The target was CutA, a divalent-cation tolerance protein from bacteria, in a sequence that may represent a single domain. CutA proteins are best known for their association with tolerance to copper. The binder was an antibody Fv, a heavy-chain variable domain (VH) paired with a light-chain variable domain (VL), and residues are numbered sequentially along each chain.

Target sequence: MTGINIVLTTCPSTEVAESIARKLVDEKLAACVNIISSVQSIYKWKGEVCAESECLLLIKTSVDRTEELKRMICEIHPYELPEVVVLNSTDGLKEYFEWVNNSVKREV

Starting design: VH: EVQLVESGGGLVKPGGSLRLSCAASGFTISDYAMHWVRQAPGKGLEWVSSIHRSGGSTYYADSVKGRFTISRDNSGNSLFLQMNSLRVEDTAVYYCARTAGDGSRFGDLTSLKNWGQGTLVTVSS VL: QSVLTQTPSASGTPGQRVTISCSGSRSDDVILDVYWFQQFPGAAPQLLIYRNDKRLSGVPARFSGSKSDTSASLAISGLRSEDEAHYYCAAFDIYKIAHVFGGGTKVTVL

Predicted complex (target, then binder):
Amino acid sequence: MTGINIVLTTCPSTEVAESIARKLVDEKLAACVNIISSVQSIYKWKGEVCAESECLLLIKTSVDRTEELKRMICEIHPYELPEVVVLNSTDGLKEYFEWVNNSVKREV
Amino acid sequence: EVQLVESGGGLVKPGGSLRLSCAASGFTISDYAMHWVRQAPGKGLEWVSSIHRSGGSTYYADSVKGRFTISRDNSGNSLFLQMNSLRVEDTAVYYCARTAGDGSRFGDLTSLKNWGQGTLVTVSS
Amino acid sequence: QSVLTQTPSASGTPGQRVTISCSGSRSDDVILDVYWFQQFPGAAPQLLIYRNDKRLSGVPARFSGSKSDTSASLAISGLRSEDEAHYYCAAFDIYKIAHVFGGGTKVTVL
């Protein structure tokens, strides 16, 4: 039990990705967000295979904060149906996980 | 065939209250984020309030926080703005607006595509 | 809340190109996705451009949008007398969870 989740979302530009990431960190909903530019999303829409250039965000947070994080993403995300996928961590460096948990603790 | 029709505007004294309505047709109101935007006479556009399509989270401009309440009735397909403690600077034409969703998962939820014709609120002593 | 700044007016003669700019009011403001409205006197605003450069269906091709890091532009090529109107930029402020409008630009056709 690590108590840490990684949440994936994609967005249309680096500017949007940075603004989302900064908001989530500032609200203590994420400890860190990695932004991977220039991913290509391939999918089917109206019978055709489409490709879009996007940015991928890897959002590190605690299990306790994940529901509120998902709600915030949906409120600020520009897409009608944003990708929001939660990955549970199974192992890692304990000191790093402690840092993540401490970074997203709610203020009393 | 999307239509938004505002009503409930009128003349009110400072400190008074008014409730605006927006009747939606041609779409299901709960599927979209809905907004109130106002325009003072001879002035530009000012965002007032939004309500999210699911869950119904609400957001307000600083100038109206604590005084205005956005809500919707999904069964009546209508949006509302309850305005309390009205001030002279609240005098404006009030528009309701819907986001530009196009039915795809990448549809834009941040731009305001459909607007009503507005209802005038005048706050005057 | 963030403020979008537009020049208050622009003018041109029929057939000319007119460009309207929209920028953040603080030096560190990054302009996100921008949308543009046209408003005729006594009428509701009409969306022209969304997501910086995407033209709404039915909007003439002479309207085009573009964006850099700190500013956005609406261009009207082949200016026509029916283009005389107020034009507003707008954006969504992720931090404030709020929509922000520019002050508007009156376009006059000479």

The site on CutA combined three kinds of surface. Helical residues included Glu15, Ser19, Arg22, Lys23, Asp26, Met72, Glu75 and Ile76. Strands contributed Tyr43, Trp45, Glu52 and Glu54, and a loop ran from His77 to Pro82. The site was therefore rich in glutamate, with aromatic and aliphatic patches between the charges. In the starting model, VL lay mainly over the helices, while the third heavy-chain loop, CDR-H3, reached the strands and the loop. Structures and outcomes alike were computed, not measured, and whether any of these designs binds is unknown. Each step altered the parent sequence, meaning the best design so far, and its changes were kept only if the variant was predicted to be better.

The first step combined VH G107V with VL Y95N. VH Gly107, in CDR-H3, formed paired backbone hydrogen bonds with target Glu80. VL Tyr95, in CDR-L3, lay against target Lys23 and Asp26 and held Lys23 through a backbone hydrogen bond. The G107V + Y95N variant showed roughly unchanged predicted binding to the target, and the parent sequence was retained. Val107 kept the backbone pairing and added side-chain contact with Glu80. Asn95 kept only the backbone bond, probably because its smaller, non-aromatic side chain covered less of the helix.

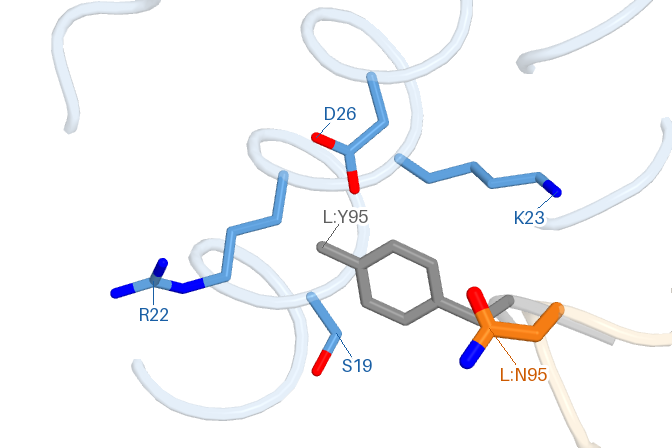
VL Y95N beside target Ser19, Arg22, Lys23 and Asp26, with the old side chain in gray, the new one in orange and the target residues in blue. Only one of the repeated predictions is pictured each time, with dashes for its possible hydrogen bonds; the text counts only contacts that most of the models share.

The next step changed two CDR-L3 residues together, VL F92M + I97L. Phe92 rested on target Ile76, and Ile97 filled the space between Lys23, Met72 and Ile76. The predicted effect of F92M + I97L on binding was strongly detrimental, and neither change was kept. The model gave no reliable placement for the variant, so its contacts could not be read. Both replacements were still hydrophobic, so loss of greasy character is an unlikely cause; the shape of the side chains may have mattered more.

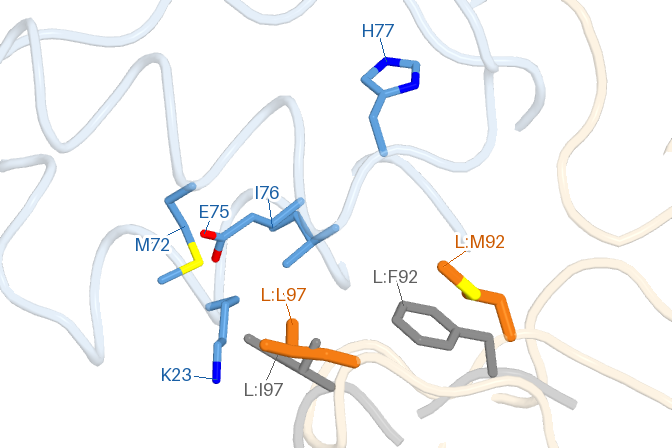
VL F92M and I97L near target Lys23, Met72, Glu75, Ile76 and His77.

VH H52D + S104T followed. His52, in CDR-H2, touched target Glu75 and made a side-chain hydrogen bond to its backbone, while Ser104, in CDR-H3, sat against Trp45. Carrying H52D + S104T, the modelled complex appeared less stable than the parent sequence, which stood. Asp52 had no steady contact with the target, Thr104 only grazed Trp45, and the hydrogen bonds from VH Ser57 and Tyr59 to Glu75 were also lost. A negative charge at position 52 probably suited the surroundings of Glu75 poorly.

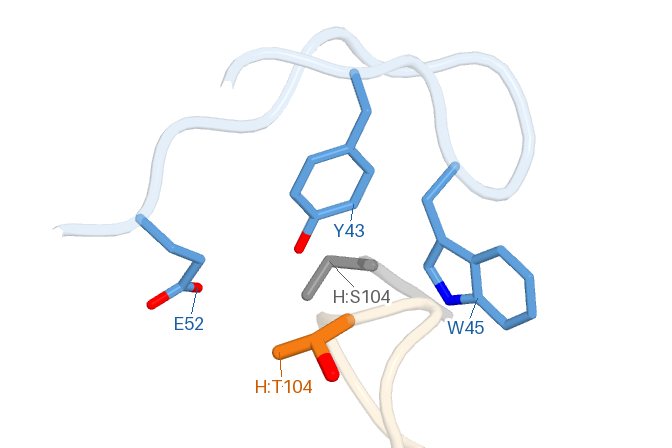
VH S104T near target Tyr43, Trp45 and Glu52, with the old binder laid onto the new pose.

Position 104 was changed again in VH S104E + VL Y95P. As before, Ser104 lay against target Trp45, and Tyr95 contacted Lys23 and Asp26 while bonding to Lys23 through its backbone. If S104E + Y95P is tested, it is predicted to come out far behind the parent sequence, and both changes were dropped. No trustworthy pose emerged from which to read contacts. One plausible contribution was the added negative charge on a CDR-H3 loop that already faced several target glutamates, but the two changes cannot be separated.

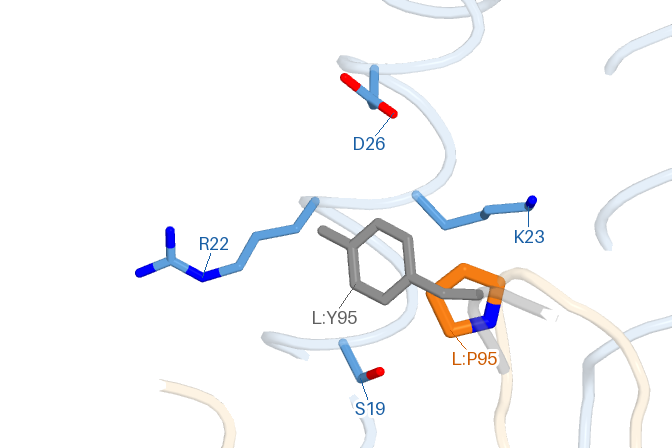
VL Y95P near target Ser19, Arg22, Lys23 and Asp26, with the variant laid onto the earlier design's pose.

VH G101Y + F106R altered two points in CDR-H3. Gly101 made only marginal contact with target Glu80, whereas Phe106 lay against Tyr43 and Tyr79. The G101Y + F106R variant showed about the same predicted binding to the target, and the parent sequence was unchanged. Tyr101 remained marginal. Arg106 formed a salt bridge with Glu52 and a hydrogen bond with Tyr79, a natural match for a positive side chain near acidic and polar groups. Against this, CDR-H2 lost several contacts around Glu75 and Glu80, which may have offset the gain.

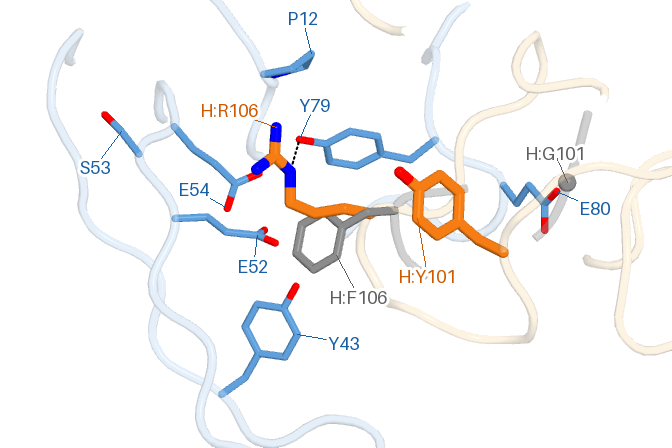
VH G101Y and F106R among target Pro12, Tyr43, Glu52, Ser53, Glu54, Tyr79 and Glu80.

Two further CDR-H3 positions were changed in VH G107P + L109V. Gly107 paired with target Glu80 through backbone hydrogen bonds; Leu109 paired in the same way with Pro78 and also covered Tyr79 and Glu80. The predicted effect of G107P + L109V on binding was strongly detrimental, so the parent sequence stayed in place. The variant had no dependable pose. Proline restricts the backbone and cannot supply the hydrogen that an ordinary residue can, so G107P may have disturbed the pairing with Glu80, although L109V was not tested apart from it.

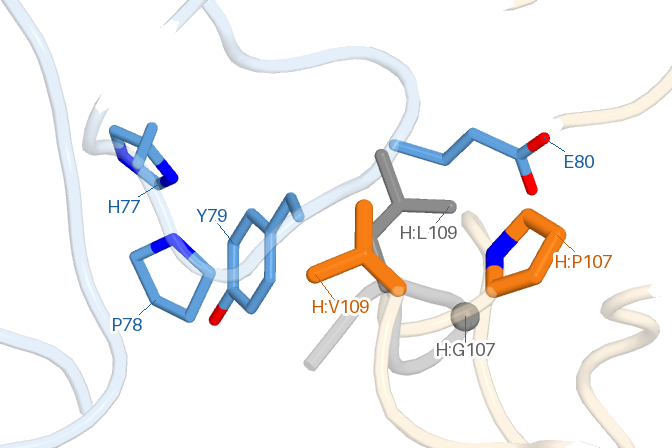
VH G107P and L109V beside target His77, Pro78, Tyr79 and Glu80.

VH S104A + R105S came next. Ser104 contacted target Trp45, while Arg105 paired with Glu80 and Leu81 through its backbone and reached Leu81 with its side chain. Carrying S104A + R105S, the modelled complex appeared far less stable than the parent sequence, and neither change was carried forward. The pose was again too uncertain for contacts to be compared. Both replacements were smaller than the residues they displaced, so lost coverage of the target is a possible reason.

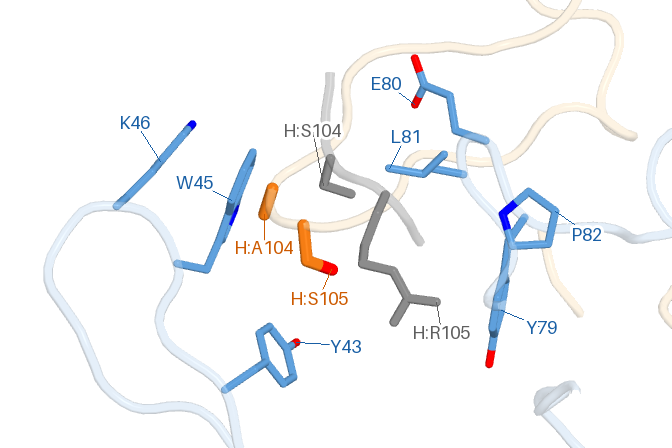
VH S104A and R105S near target Tyr43, Trp45, Lys46, Tyr79, Glu80, Leu81 and Pro82, with the variant laid onto the earlier design's pose.

VH Y59E + F106Q paired a CDR-H2 change with one in CDR-H3. Tyr59 touched target Glu75 and hydrogen-bonded to it, and Phe106 lay against Tyr43 and Tyr79. If Y59E + F106Q is tested, it is predicted to come out about level with the parent sequence, which was not replaced. Glu59 now placed one negative charge close to another at Glu75, an arrangement expected to be unfavorable. Gln106 kept contact with Tyr79 and formed a hydrogen bond with Tyr43, which may have compensated.

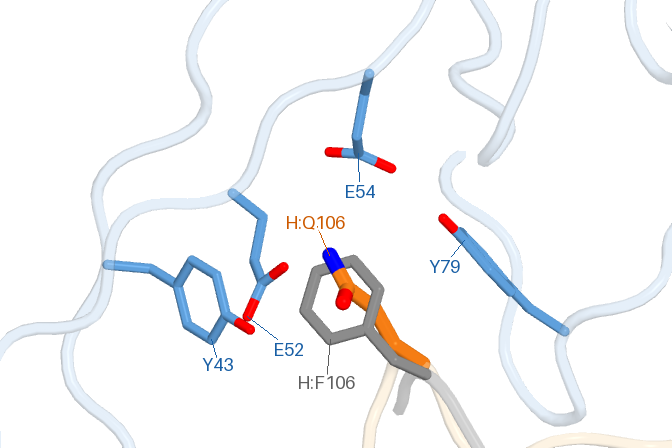
VH F106Q near target Tyr43, Glu52, Glu54 and Tyr79.

VH H52Y + F106K returned to two positions already examined. His52 was in contact with target Glu75 and bonded to its backbone, and Phe106 covered Tyr43 and Tyr79. The H52Y + F106K variant showed improved predicted binding to the target, and both changes entered the parent sequence. Tyr52 kept its contact with Glu75 but not the hydrogen bond. Lys106 still touched both tyrosines and formed salt bridges with Glu52 and Glu54. Its positive charge probably helped, but Arg106 had also bridged Glu52 in a variant that came out only level, so charge alone may not account for the gain.

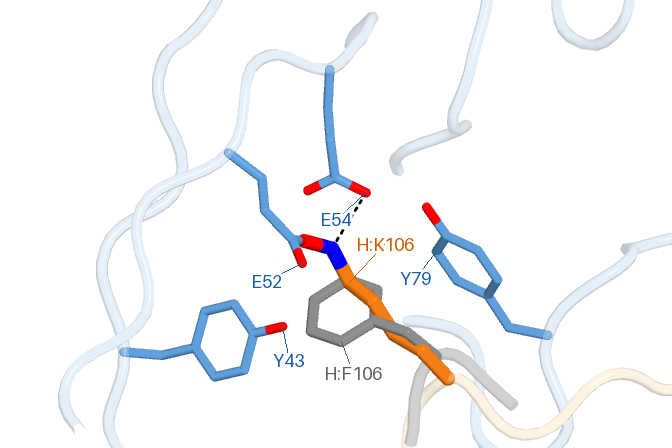
VH F106K near target Tyr43, Glu52, Glu54 and Tyr79.

From this new parent, VH S54W + D108L was modelled. Ser54, in CDR-H2, had no steady target contact, and Asp108, in CDR-H3, only just met target Pro78. The predicted effect of S54W + D108L on binding was detrimental, and the changes were discarded. Trp54 did reach Cys74, while Leu108 contributed no more than Asp108 had. Backbone hydrogen bonding to Glu80 shifted from VH Asp102 and Gly103 to Gly101. The large tryptophan may have forced some of this rearrangement.

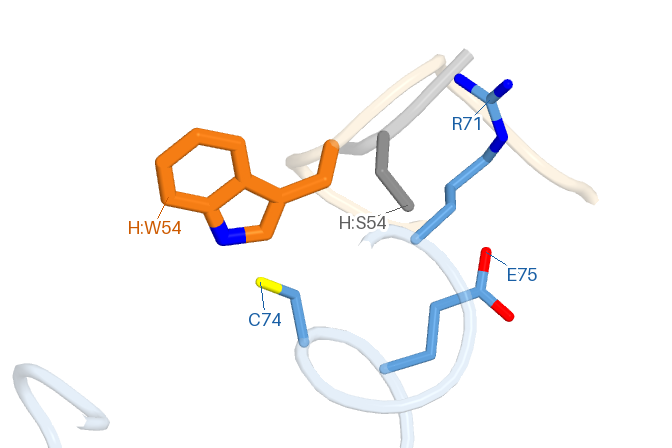
VH S54W near target Arg71, Cys74 and Glu75.

VH R53K + L109G followed. Arg53, in CDR-H2, made slight contact with target Glu80, and Leu109 joined a backbone pairing with Pro78 to side-chain contact with Tyr79 and Glu80. Carrying R53K + L109G, the modelled complex appeared more stable than the parent sequence, and both changes were adopted. Lys53 touched Glu80 as lightly as Arg53 had. Gly109 kept the pairing with Pro78 but gave up the side-chain contacts. The contacts therefore do not explain the gain; they show only that the leucine side chain was dispensable here.

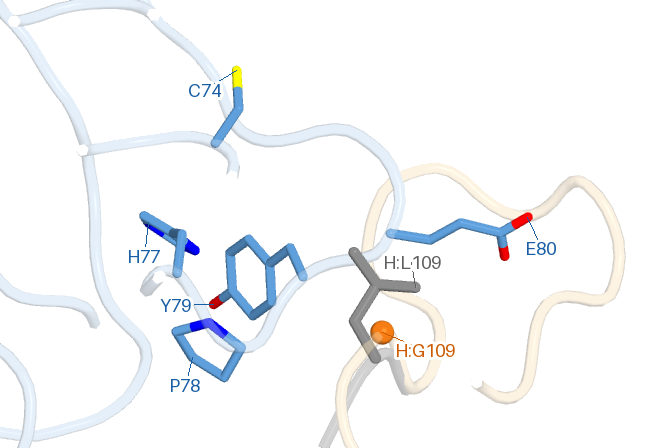
VH L109G near target Cys74, His77, Pro78, Tyr79 and Glu80.

VH G103R + VL Y95L was the next pair. Gly103, in CDR-H3, made a backbone hydrogen bond to target Glu80, and Tyr95 now lay against Arg22 and Lys23, still with its backbone bond to Lys23. If G103R + Y95L is tested, it is predicted to come out behind the parent sequence, so the pair was not kept. Arg103 and Leu95 both preserved the listed contacts of the residues they replaced. Elsewhere, VH Arg105 moved from Leu81 towards Tyr43 and Glu83. The bulk of arginine in place of glycine may have contributed to that shift.

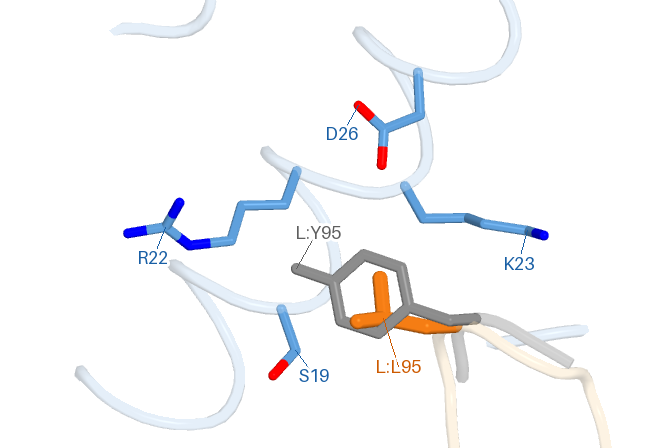
VL Y95L near target Ser19, Arg22, Lys23 and Asp26.

VH Y59E + D102T revisited position 59. Tyr59 contacted target Glu75 and shared a hydrogen bond with it; Asp102, in CDR-H3, bonded to Glu80 through its backbone although its own negative charge lay near that glutamate. The Y59E + D102T variant showed strongly reduced predicted binding to the target, and the parent sequence remained. Glu59 again faced Glu75 with like charge, while Thr102 kept the backbone bond and added another hydrogen bond to Glu80. Repulsion at Glu75 may have contributed, but Y59E had earlier appeared in a variant that came out level, so the size of the loss is not explained.

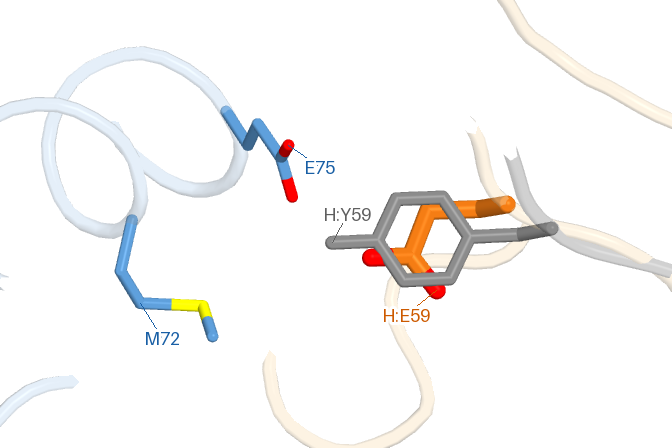
VH Y59E near target Met72 and Glu75.

VH G56S + G101A replaced two glycines with slightly larger residues. Gly56, in CDR-H2, skimmed target Arg71 and Glu75, and Gly101 made marginal contact with Glu80. The predicted effect of G56S + G101A on binding was close to neutral, and the parent sequence was kept. Ser56 retained only a light touch on Arg71, whereas Ala101 settled more fully against Glu80. These were small adjustments at the margins of the interface, in keeping with the small effect.

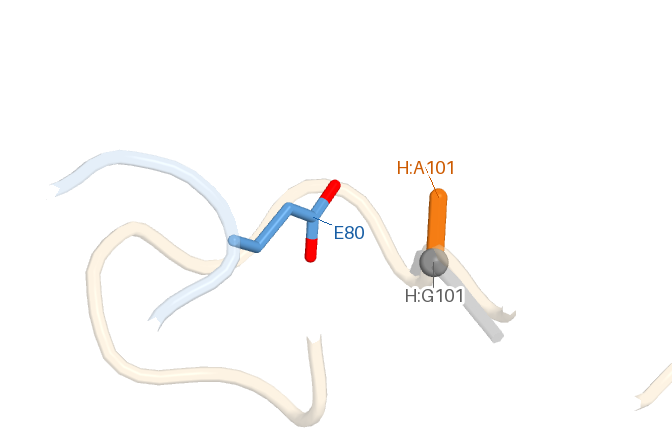
VH G101A beside target Glu80.

VH R105P + VL Y95F brought together two positions seen before. Arg105 paired with target Leu81 through its backbone and lay against it, and Tyr95 covered Arg22 and Lys23 while bonding to Lys23 through its backbone. Carrying R105P + Y95F, the modelled complex appeared more stable than the parent sequence, and both changes were taken forward. Pro105 gave up Leu81 for Tyr43 and Trp45, and Phe95 kept its backbone bond and extended its contact to Asp26. The nonpolar proline probably suited the two aromatic residues, although the salt bridge from VH Lys106 to Glu52 was lost.

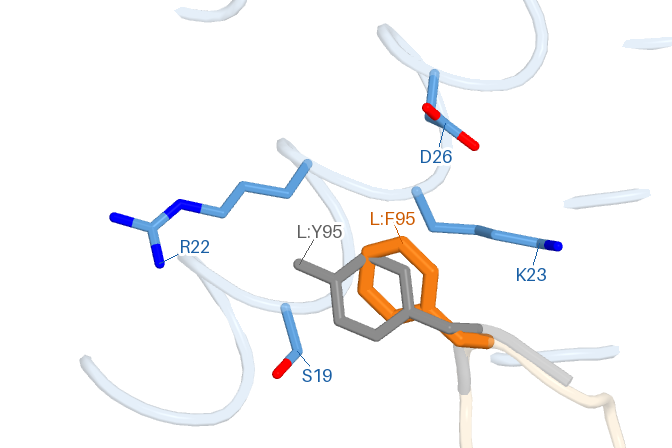
VL Y95F near target Ser19, Arg22, Lys23 and Asp26.

VH Y59F + S104A then trimmed a hydroxyl group from each of two residues. Tyr59 touched target Glu75 and hydrogen-bonded to it, and Ser104 sat against Trp45. If Y59F + S104A is tested, it is predicted to come out behind the parent sequence, and neither change was accepted. Phe59 still covered Glu75 but lost the hydrogen bond, and Ala104 remained against Trp45. The missing polar contact with Glu75 is the likeliest reason visible in the model.

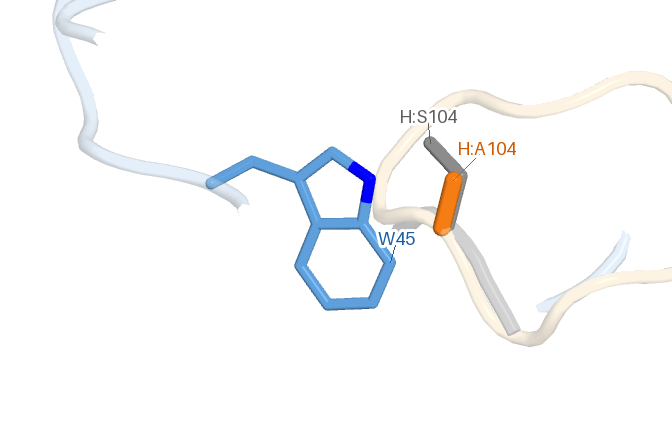
VH S104A beside target Trp45.

The best design overall was therefore the parent sequence left by R105P + Y95F. It carried VH H52Y, R53K, R105P, F106K and L109G with VL Y95F, and was predicted to bind far better than the starting design.

Final design: VH: EVQLVESGGGLVKPGGSLRLSCAASGFTISDYAMHWVRQAPGKGLEWVSSIYKSGGSTYYADSVKGRFTISRDNSGNSLFLQMNSLRVEDTAVYYCARTAGDGSPKGDGTSLKNWGQGTLVTVSS VL: QSVLTQTPSASGTPGQRVTISCSGSRSDDVILDVYWFQQFPGAAPQLLIYRNDKRLSGVPARFSGSKSDTSASLAISGLRSEDEAHYYCAAFDIFKIAHVFGGGTKVTVL

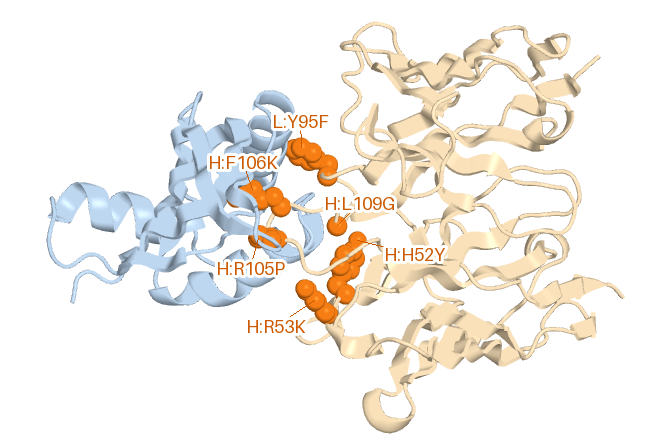
The whole final complex, with the target in pale blue, the binder in pale orange and the side chains that differ from the start as orange spheres.

Taken together, the predictions favored a binder that met each part of this site with a different chemistry. Around target Glu75, they favored VH Tyr59, which offered both contact and a hydrogen bond. Neither glutamate nor phenylalanine there appeared in an improved variant. At neighboring VH position 52, tyrosine was part of a gain and aspartate part of a loss, which argues against adding negative charge beside Glu75.

Opposite Glu52 and Glu54, the predictions favored a long, positively charged side chain at VH 106 that could also lie against Tyr43 and Tyr79. Lysine was in the improved variant, while arginine and glutamine were in variants that came out level, each with a different partner change. Beside Tyr43 and Trp45, proline at VH 105 accompanied a gain and serine a large loss. Serine at VH 104 was best left alone, since threonine, glutamate and alanine all appeared only in weaker variants, though never by themselves.

Along the loop from Pro78 to Glu80, backbone hydrogen bonds from CDR-H3 carried much of the contact. The predictions favored glycine at VH 109 and cautioned against proline at 107, where valine was tolerated. On the helices, VL 95 favored a flat aromatic side chain over Lys23 and its neighbors: phenylalanine was in a gain, asparagine came out level, and leucine and proline were in losses. VL Phe92 and Ile97, over Ile76 and Met72, were best kept as a pair. Because every step joined two changes, these preferences remain provisional until each is tested alone.